User: The target is a Methylococcaceae methyltransferase: MLHTDILVLLYHFAKHSKGAVLEIGSYLGGATVAMGYGIIDSAQSTPFVTIEPGGSYPHHPWLPTYDILTDLKSNLKKWQIDAYVSLESGNSRDEAVVNSVKQKFENKGIGLLCIDADGEINEDFTIYSHLLNPGAYLVVDDYFCGELKAVPTRNAIDALVDNKKIECLGIYGWGTWVGRVLSN

The starting design is a 71-residue minibinder: MDLVRAFRKVLIILSDRGDPGDVDVDEAIDIIAEETGDKEEVEEHKEEIEEFIEDLVRFLKRLNKVIGKDQ

Here is the predicted structure of the unmutated complex.
């Protein structure tokens, strides 16, 4: 679950995105709806894809669910942004999902990438980084948490910063990393 | 100046005021300039700051409308 400040930033970034919007890890669609409203208010035909493998999380402290994909689809329709986002139900690293994302983006690069940090960000970044436009915003959730799962994410992000592929703009909300893709 | 950090100051102003309609662009510029020490640089980005304030107001109004429809 994201802090309200992050949802406002995602709305703003999506509204003014210089390219397609990609979300990896929709969960129940909180960030998805914020970005969807940004796209609606942009009055542009911005491609937007959200990727969610599904499953359940009945013991989530704030947003419990027995069926992630069912609740996600219901929320996108309830908040009236389902016509502005393409849901890819699957794993972001599966070739079929990657090809579907590329096809839906056509010749557009990514202007905003939002990733739920589950410890596999290196693989996601490797697969999708060549689509990132210079100046694209990168938002990575759960970057600064005490779990061992966050260490691979921090290491991957820090390496990209050290290699001057991205720049850090700060840690916001409850540990959300925000940055920008560099052009060199 | 990093615009995202300037946007953070806008979000702090909203938290203090509680009403997005009360966030004033010129006041926000003064507050951001106090932190950066360069009011002229902040003024060069006035349009981007104003745009973010409008986006903040518009997003929160959308959120309130959706919550109201569910009640």
């Amino acid at each position: 679950m994201l802090h309200t400040d992050i949802l406002v930033l995602l709305y703003h970034f999506a509204k003014h995105s210089k390219g397609a919007v990609l979300e990896i890890g929709s969960y129940l669609g909180g960030a998805t709806v914020a970005m969807g409203y940004g796209i609606i208010d942009s009055a542009q035909s911005t491609p937007f894809v959200t990727i969610e493998p599904g499953g359940s999380y009945p013991h989530h402290p704030w947003l419990p669910t027995y069926d992630i994909l069912t609740d996600l689809k219901s929320n996108l329709k309830k908040w009236q942004i389902d016509a502005y986002v393409s849901l890819e139900s699957g794993n972001s690293r599966d070739e079929a999902v990657v090809n579907s994302v590329k096809q839906k983006f056509e010749n557009k690069g990514i202007g905003l990438l939002c990733i739920d940090a589950d410890g596999e960000i290196n693989e996601d970044f490797t697969i999708y980084s060549h689509l990132l436009n210079p100046g694209a915003y990168l938002v990575v959730d759960d970057y600064f948490c005490g779990e061992l799962k966050a260490v691979p994410t921090r290491n991957a992000i820090d390496a990209l910063v050290d290699n001057k592929k991205i720049e850090c703009l700060g840690i916001y909300g409850w540990g959300t990393w925000v940055g920008r893709v560099l052009s060199n | 100046m990093d615009l995202v950090r300037a946007f953070r100051k806008v979000l702090i102003i909203l938290s203090d005021r509680g009403d997005p309609g009360d966030v004033d662009v010129d006041e926000a510029i003064d507050i951001i300039a106090e932190e950066t020490g360069d009011k002229e640089e902040v003024e060069e980005h006035k349009e981007e700051i104003e745009e973010f304030i409008e986006d903040l107001v518009r997003f929160l109004k959308r959120l309130n409308k959706v919550i109201g429809k569910d009640q």

How does it sit?

Reply: The structures and binding effects discussed here are computed predictions, not experimental measurements. The binder docks through helices 1 and 3. From helix 1, Val4 nestles among target Phe13, Tyr137, Leu169 and Tyr172. From helix 3, Phe52 and Phe59 cover the target helix bearing Val8, while Asp55 and Arg62 form salt bridges with target Lys15 and Asp41.

User: What does Phe7Tyr + Val66Lys do to the binder?

Reply: The calculation favors it, making it the baseline. In helix 1, Tyr7 keeps the old ring's contacts with target Leu9 and His12. In helix 3, Lys66 lies against target Trp79, as valine did. Both add polar tips while retaining carbon for packing, but the unchanged partners leave the gain unexplained.

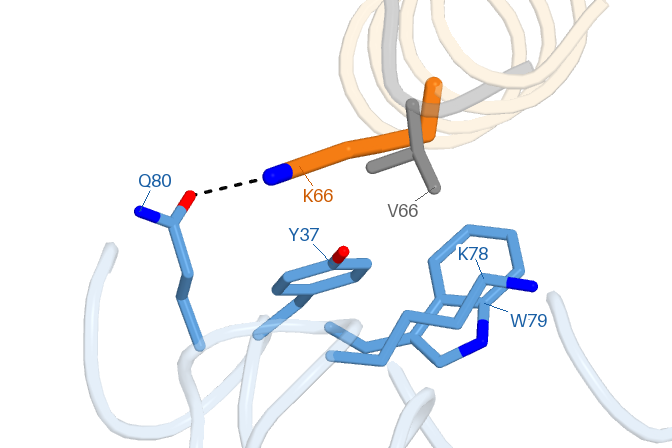
Val66Lys with target Tyr37, Lys78, Trp79 and Gln80; close-ups show old side chains gray, new ones orange and target residues blue. Each close-up shows one of several predicted models, with close polar atoms joined by dashes; the text counts only contacts that most of the models share.

User: And Leu11Pro + Leu63Met?

Reply: The modelled interaction gets much weaker. Leu11 touches target Asp5, Val8 and Leu9, whereas proline reaches only Asp5 and may distort helix 1. Met63, in helix 3, still meets target Trp79. Proline is the likelier culprit, though it isn't tested alone.

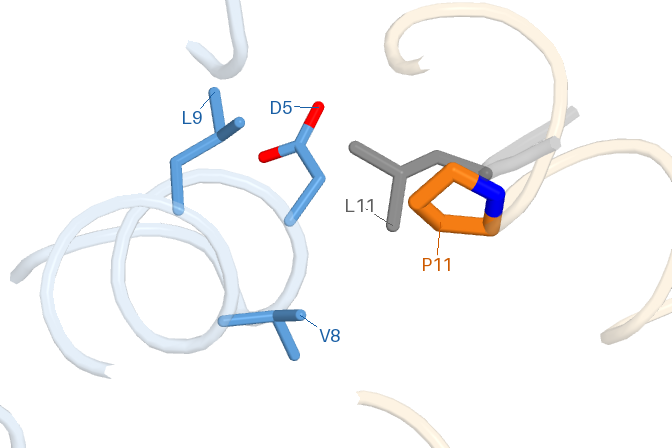
Leu11Pro with target Asp5, Val8 and Leu9.

User: What about Ala28Val + Glu51Thr?

Reply: This mutant is superior by the score, and both mutations carry forward. Position 28, in helix 2, has no lasting target contact either way. In helix 3, Glu51 rests on target His16, while the shorter, neutral threonine only grazes His12 and His16. These contacts don't account for the improvement.

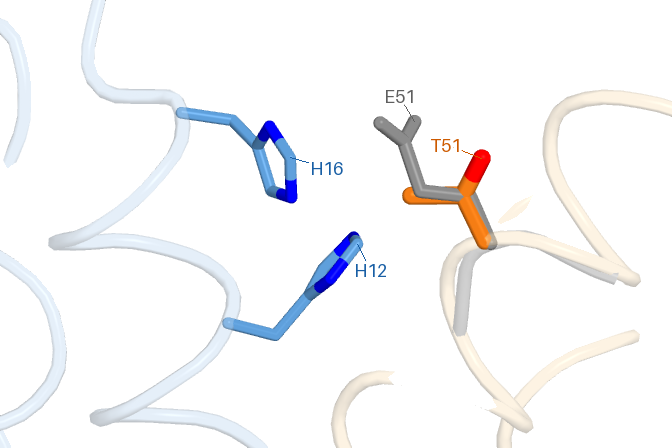
Glu51Thr with target His12 and His16.

User: How does Tyr7His + Phe52Asn fare?

Reply: It is far less likely to bind, by the model, which cannot place it reliably. In the baseline, both rings press on target Leu9 and His12, with Tyr7 also hydrogen-bonding to His12 and Phe52 covering target Val8. Smaller, polar replacements probably suit this largely greasy patch poorly.

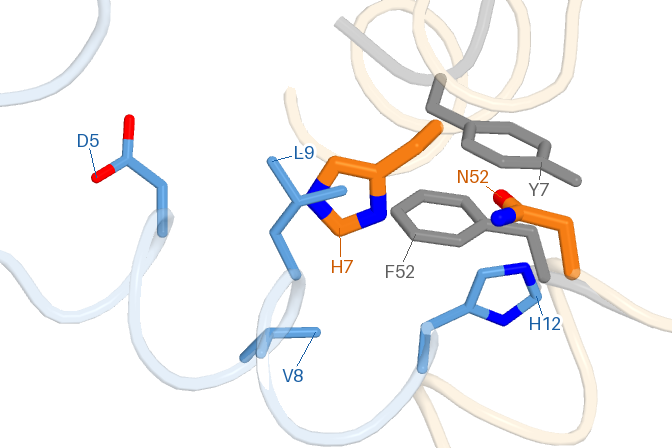
Tyr7His + Phe52Asn with target Asp5, Val8, Leu9 and His12.

User: What happens with Arg58Gln + Arg62Lys?

Reply: The calculation disfavors these helix 3 mutations. Gln58 removes a positive charge near target Lys15 and just brushes target Tyr11. Lys62 keeps arginine's packing on target Tyr37 and its salt bridge to Asp41. The contacts reveal no obvious loss, though arginine's broad, flat tip may fit better.

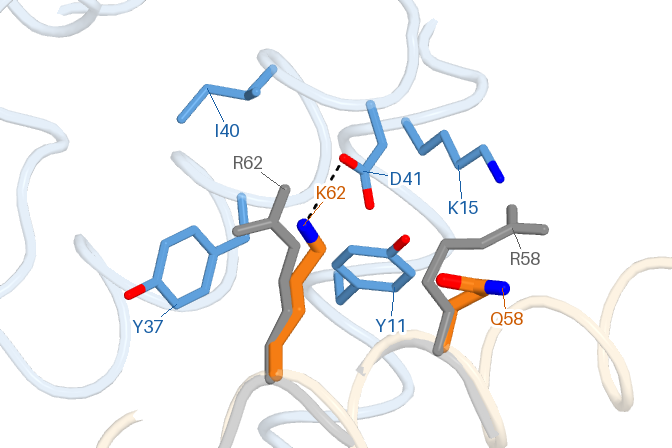
Arg58Gln + Arg62Lys with target Tyr11, Lys15, Tyr37, Ile40 and Asp41.

User: And Val4Leu?

Reply: It is inferior by the score. Valine contacts target Phe13, Tyr137 and Leu169. Leucine keeps only Leu169, adding packing and a backbone hydrogen bond with target Tyr172. Binder Asp2 also loses its salt bridge to target Arg180. The larger side chain may not settle as well into this hollow.

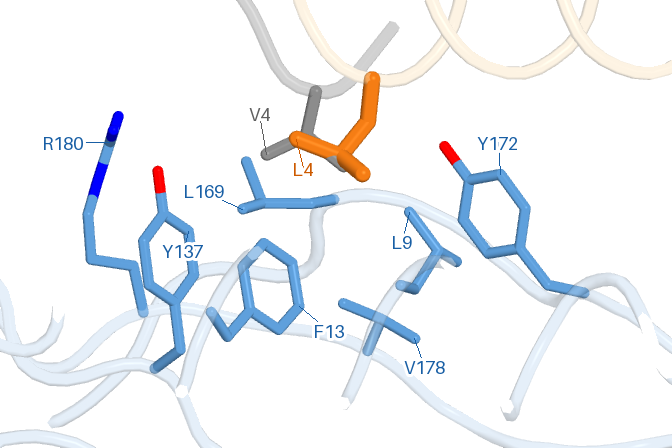
Val4Leu with target Leu9, Phe13, Tyr137, Leu169, Tyr172, Val178 and Arg180.

User: What about Val4Ile + Phe59Met?

Reply: The modelled interaction weakens sharply. Like leucine, Ile4 trades target Tyr137 for Tyr172, though it retains Phe13. Met59 keeps target Val8, Tyr11 and Ala34 but exchanges Leu7 for Tyr37. Extra bulk at position 4, a flexible chain replacing a flat ring, or both could be responsible.

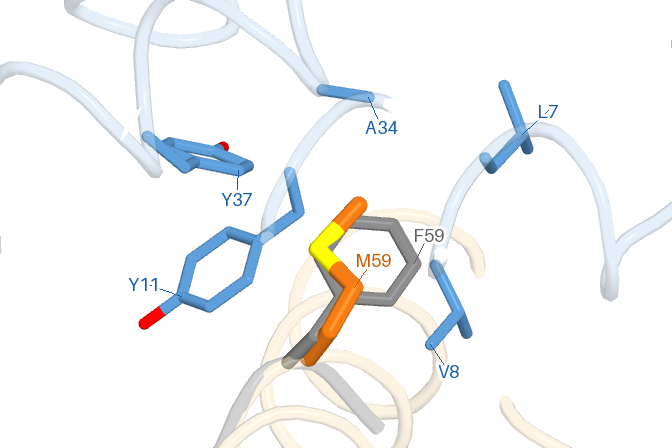
Phe59Met with target Leu7, Val8, Tyr11, Ala34 and Tyr37.

User: How does Phe59Pro compare?

Reply: It is strongly disfavored by the calculation, and no dependable pose emerges. The ring spanning target Leu7, Val8, Tyr11 and Ala34 is gone. Proline also lacks the backbone NH that a helix needs, so both packing and helix 3 may suffer.

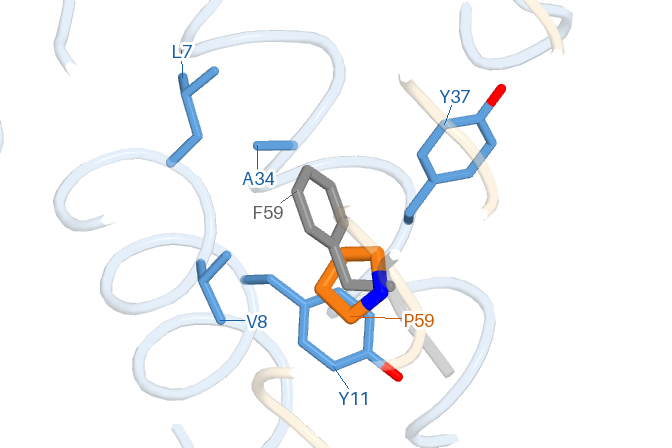
Phe59Pro with target Leu7, Val8, Tyr11, Ala34 and Tyr37.

User: And Arg62Met?

Reply: By the model, this mutant is less likely to bind. Methionine still leans on target Tyr37 but, being uncharged, cannot pair with target Asp41. Binder Val4 picks up target Tyr172, yet the lost salt bridge seems to matter more.

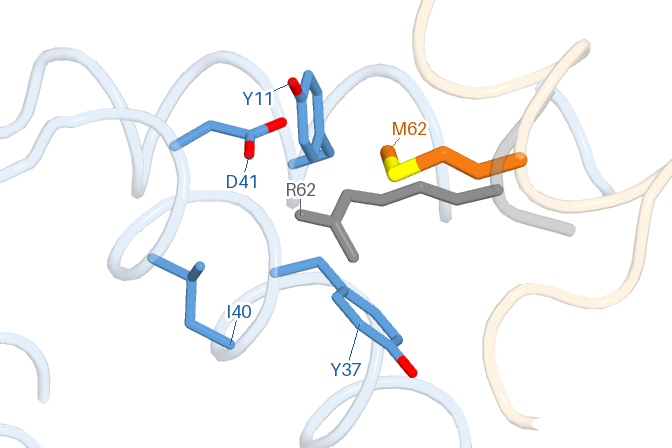
Arg62Met with target Tyr11, Tyr37, Ile40 and Asp41.

User: What does Phe52Leu + Asp55Tyr do?

Reply: It is far inferior by the score, and its placement is uncertain. Baseline Asp55 hydrogen-bonds to target His12 and His16 besides pairing with Lys15, a network that bulky, neutral tyrosine is unlikely to reproduce. Leucine also offers less surface than Phe52 for target Val8, Leu9 and His12. Their effects can't be separated.

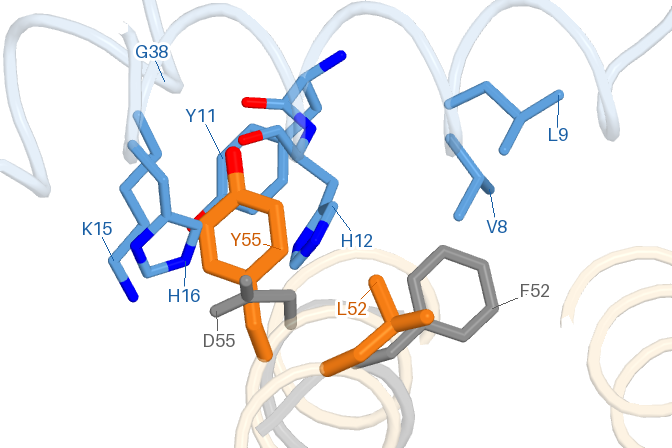
Phe52Leu + Asp55Tyr, laid onto the baseline pose, with target Val8, Leu9, Tyr11, His12, Lys15, His16 and Gly38.

User: What about Glu41Ser + Leu56Tyr?

Reply: The modelled interaction is about the same, so the baseline stays. Both positions lie in helix 3. Binder position 41 makes no sustained target contact before or after, and Tyr56 meets target Val8 just as leucine does. The ring seems accommodated without finding new partners.

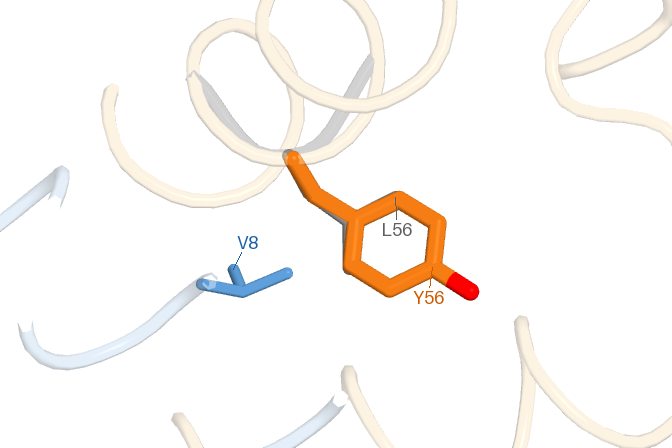
Leu56Tyr with target Val8.

User: And Leu60Pro?

Reply: Binding becomes much less likely, by the model. Leu60 only skims target Thr4, and proline has no steady partner. Elsewhere, binder Leu11 loses its packing on target Val8, and Asp55 its packing on target Lys15. Such a large cost at a marginal contact suggests that proline disturbs helix 3.

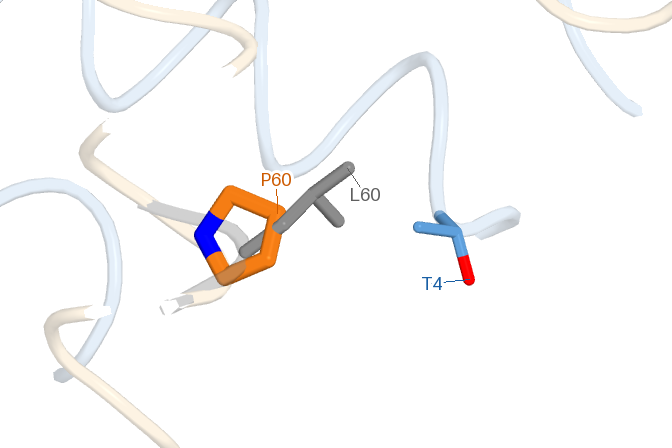
Leu60Pro with target Thr4.

User: How does Leu56Phe + Lys66Arg fare?

Reply: The pair is disfavored by the calculation. Phe56 keeps leucine's contact with target Val8. Arg66 stays on target Trp79 but swaps lysine's hydrogen bond to target Gln80 for one to the Lys78 backbone. Binder Val4 gains target Tyr172. None of this clearly explains the decline.

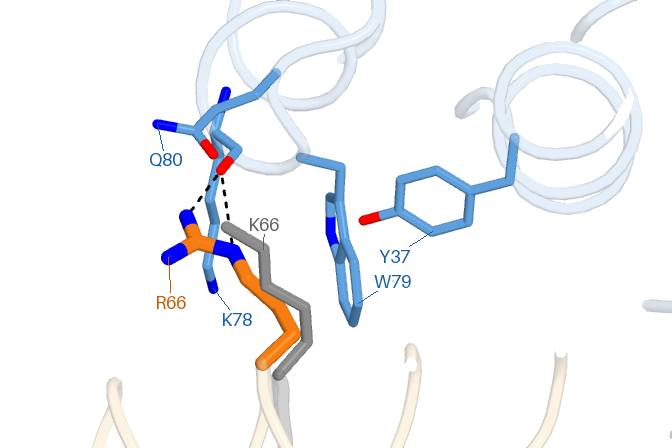
Lys66Arg with target Tyr37, Lys78, Trp79 and Gln80.

User: What happens with Phe52Thr + Arg62Ile?

Reply: The modelled interaction is far weaker, with no trustworthy pose. Threonine is small for covering target Val8, Leu9 and His12, and isoleucine cannot replace the salt bridge to target Asp41. Both also branch near the backbone, which helices tend to disfavor, so either could contribute.

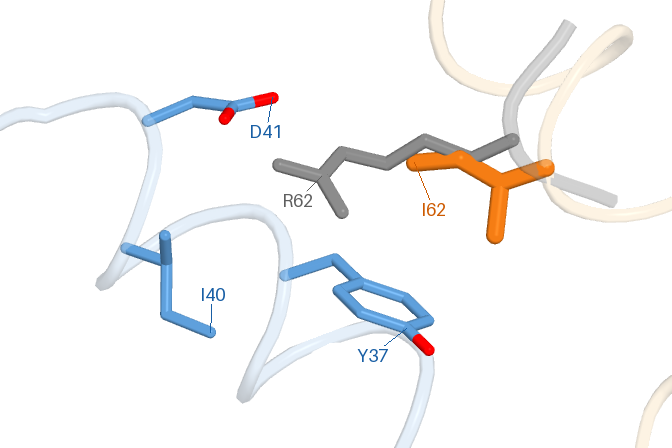
Arg62Ile with target Tyr37, Ile40 and Asp41.

User: And Asp2Asn?

Reply: It is more likely to bind, by the model, and becomes the baseline. In the loop before helix 1, Asp2 touches target Leu169 and pairs with target Arg180. Asparagine gives up that salt bridge, but its amide can donate a hydrogen bond, and it forms one with the Leu169 backbone. Binder Val4 exchanges target Tyr137 for Tyr172 and Val178, Thr51 settles against target His16, and Arg58 no longer crowds target Lys15. The new bond may seat the binder better.

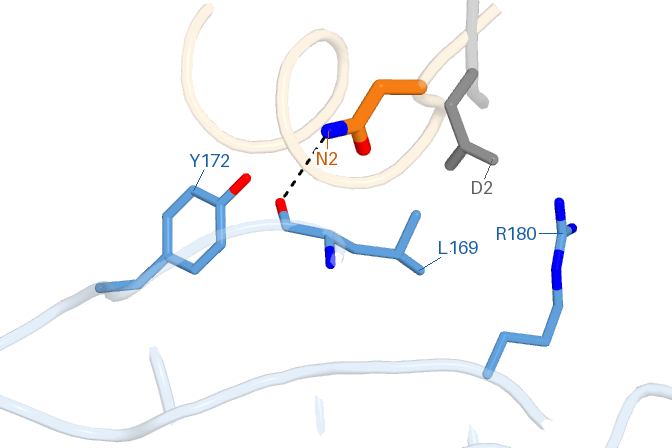
Asp2Asn with target Leu169, Tyr172 and Arg180.

User: Which design is best overall?

Reply: The one carrying Asp2Asn + Phe7Tyr + Ala28Val + Glu51Thr + Val66Lys. It is far superior to the start by the score, and its interface is confidently predicted.

Its sequence is: MNLVRAYRKVLIILSDRGDPGDVDVDEVIDIIAEETGDKEEVEEHKEEIETFIEDLVRFLKRLNKKIGKDQ

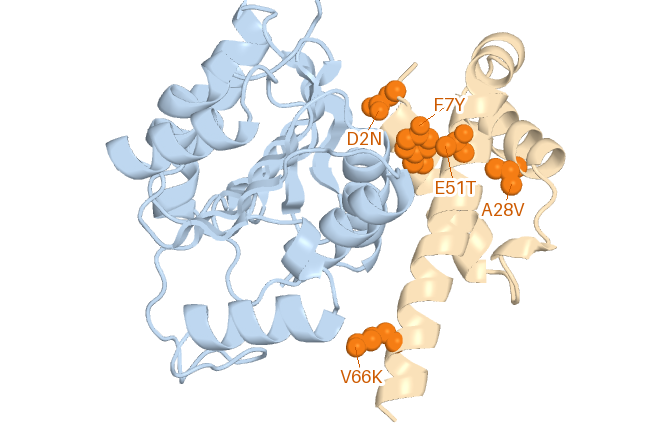
The final complex, with the target pale blue, the binder pale orange and side chains that differ from the start as orange spheres.

User: What does this target want from a binder?

Reply: The predictions favor aromatic rings at binder positions 7, 52 and 59 over the target surface around Val8, Leu9, Tyr11 and His12, although the evidence mostly comes from paired mutations. They favor compact valine at position 4, beside target Phe13 and Leu169, and neutral asparagine at position 2 for the Leu169 backbone.

The favored designs also keep complementary charges, with Asp55 facing target His12, Lys15 and His16, and Arg62 facing target Asp41. Lys66 lies on target Trp79, though its own contribution isn't isolated.

The calculations argue against proline in the contacting helices, extra bulk at position 4, smaller replacements for the aromatic rings, and removing the charges at positions 55 and 62.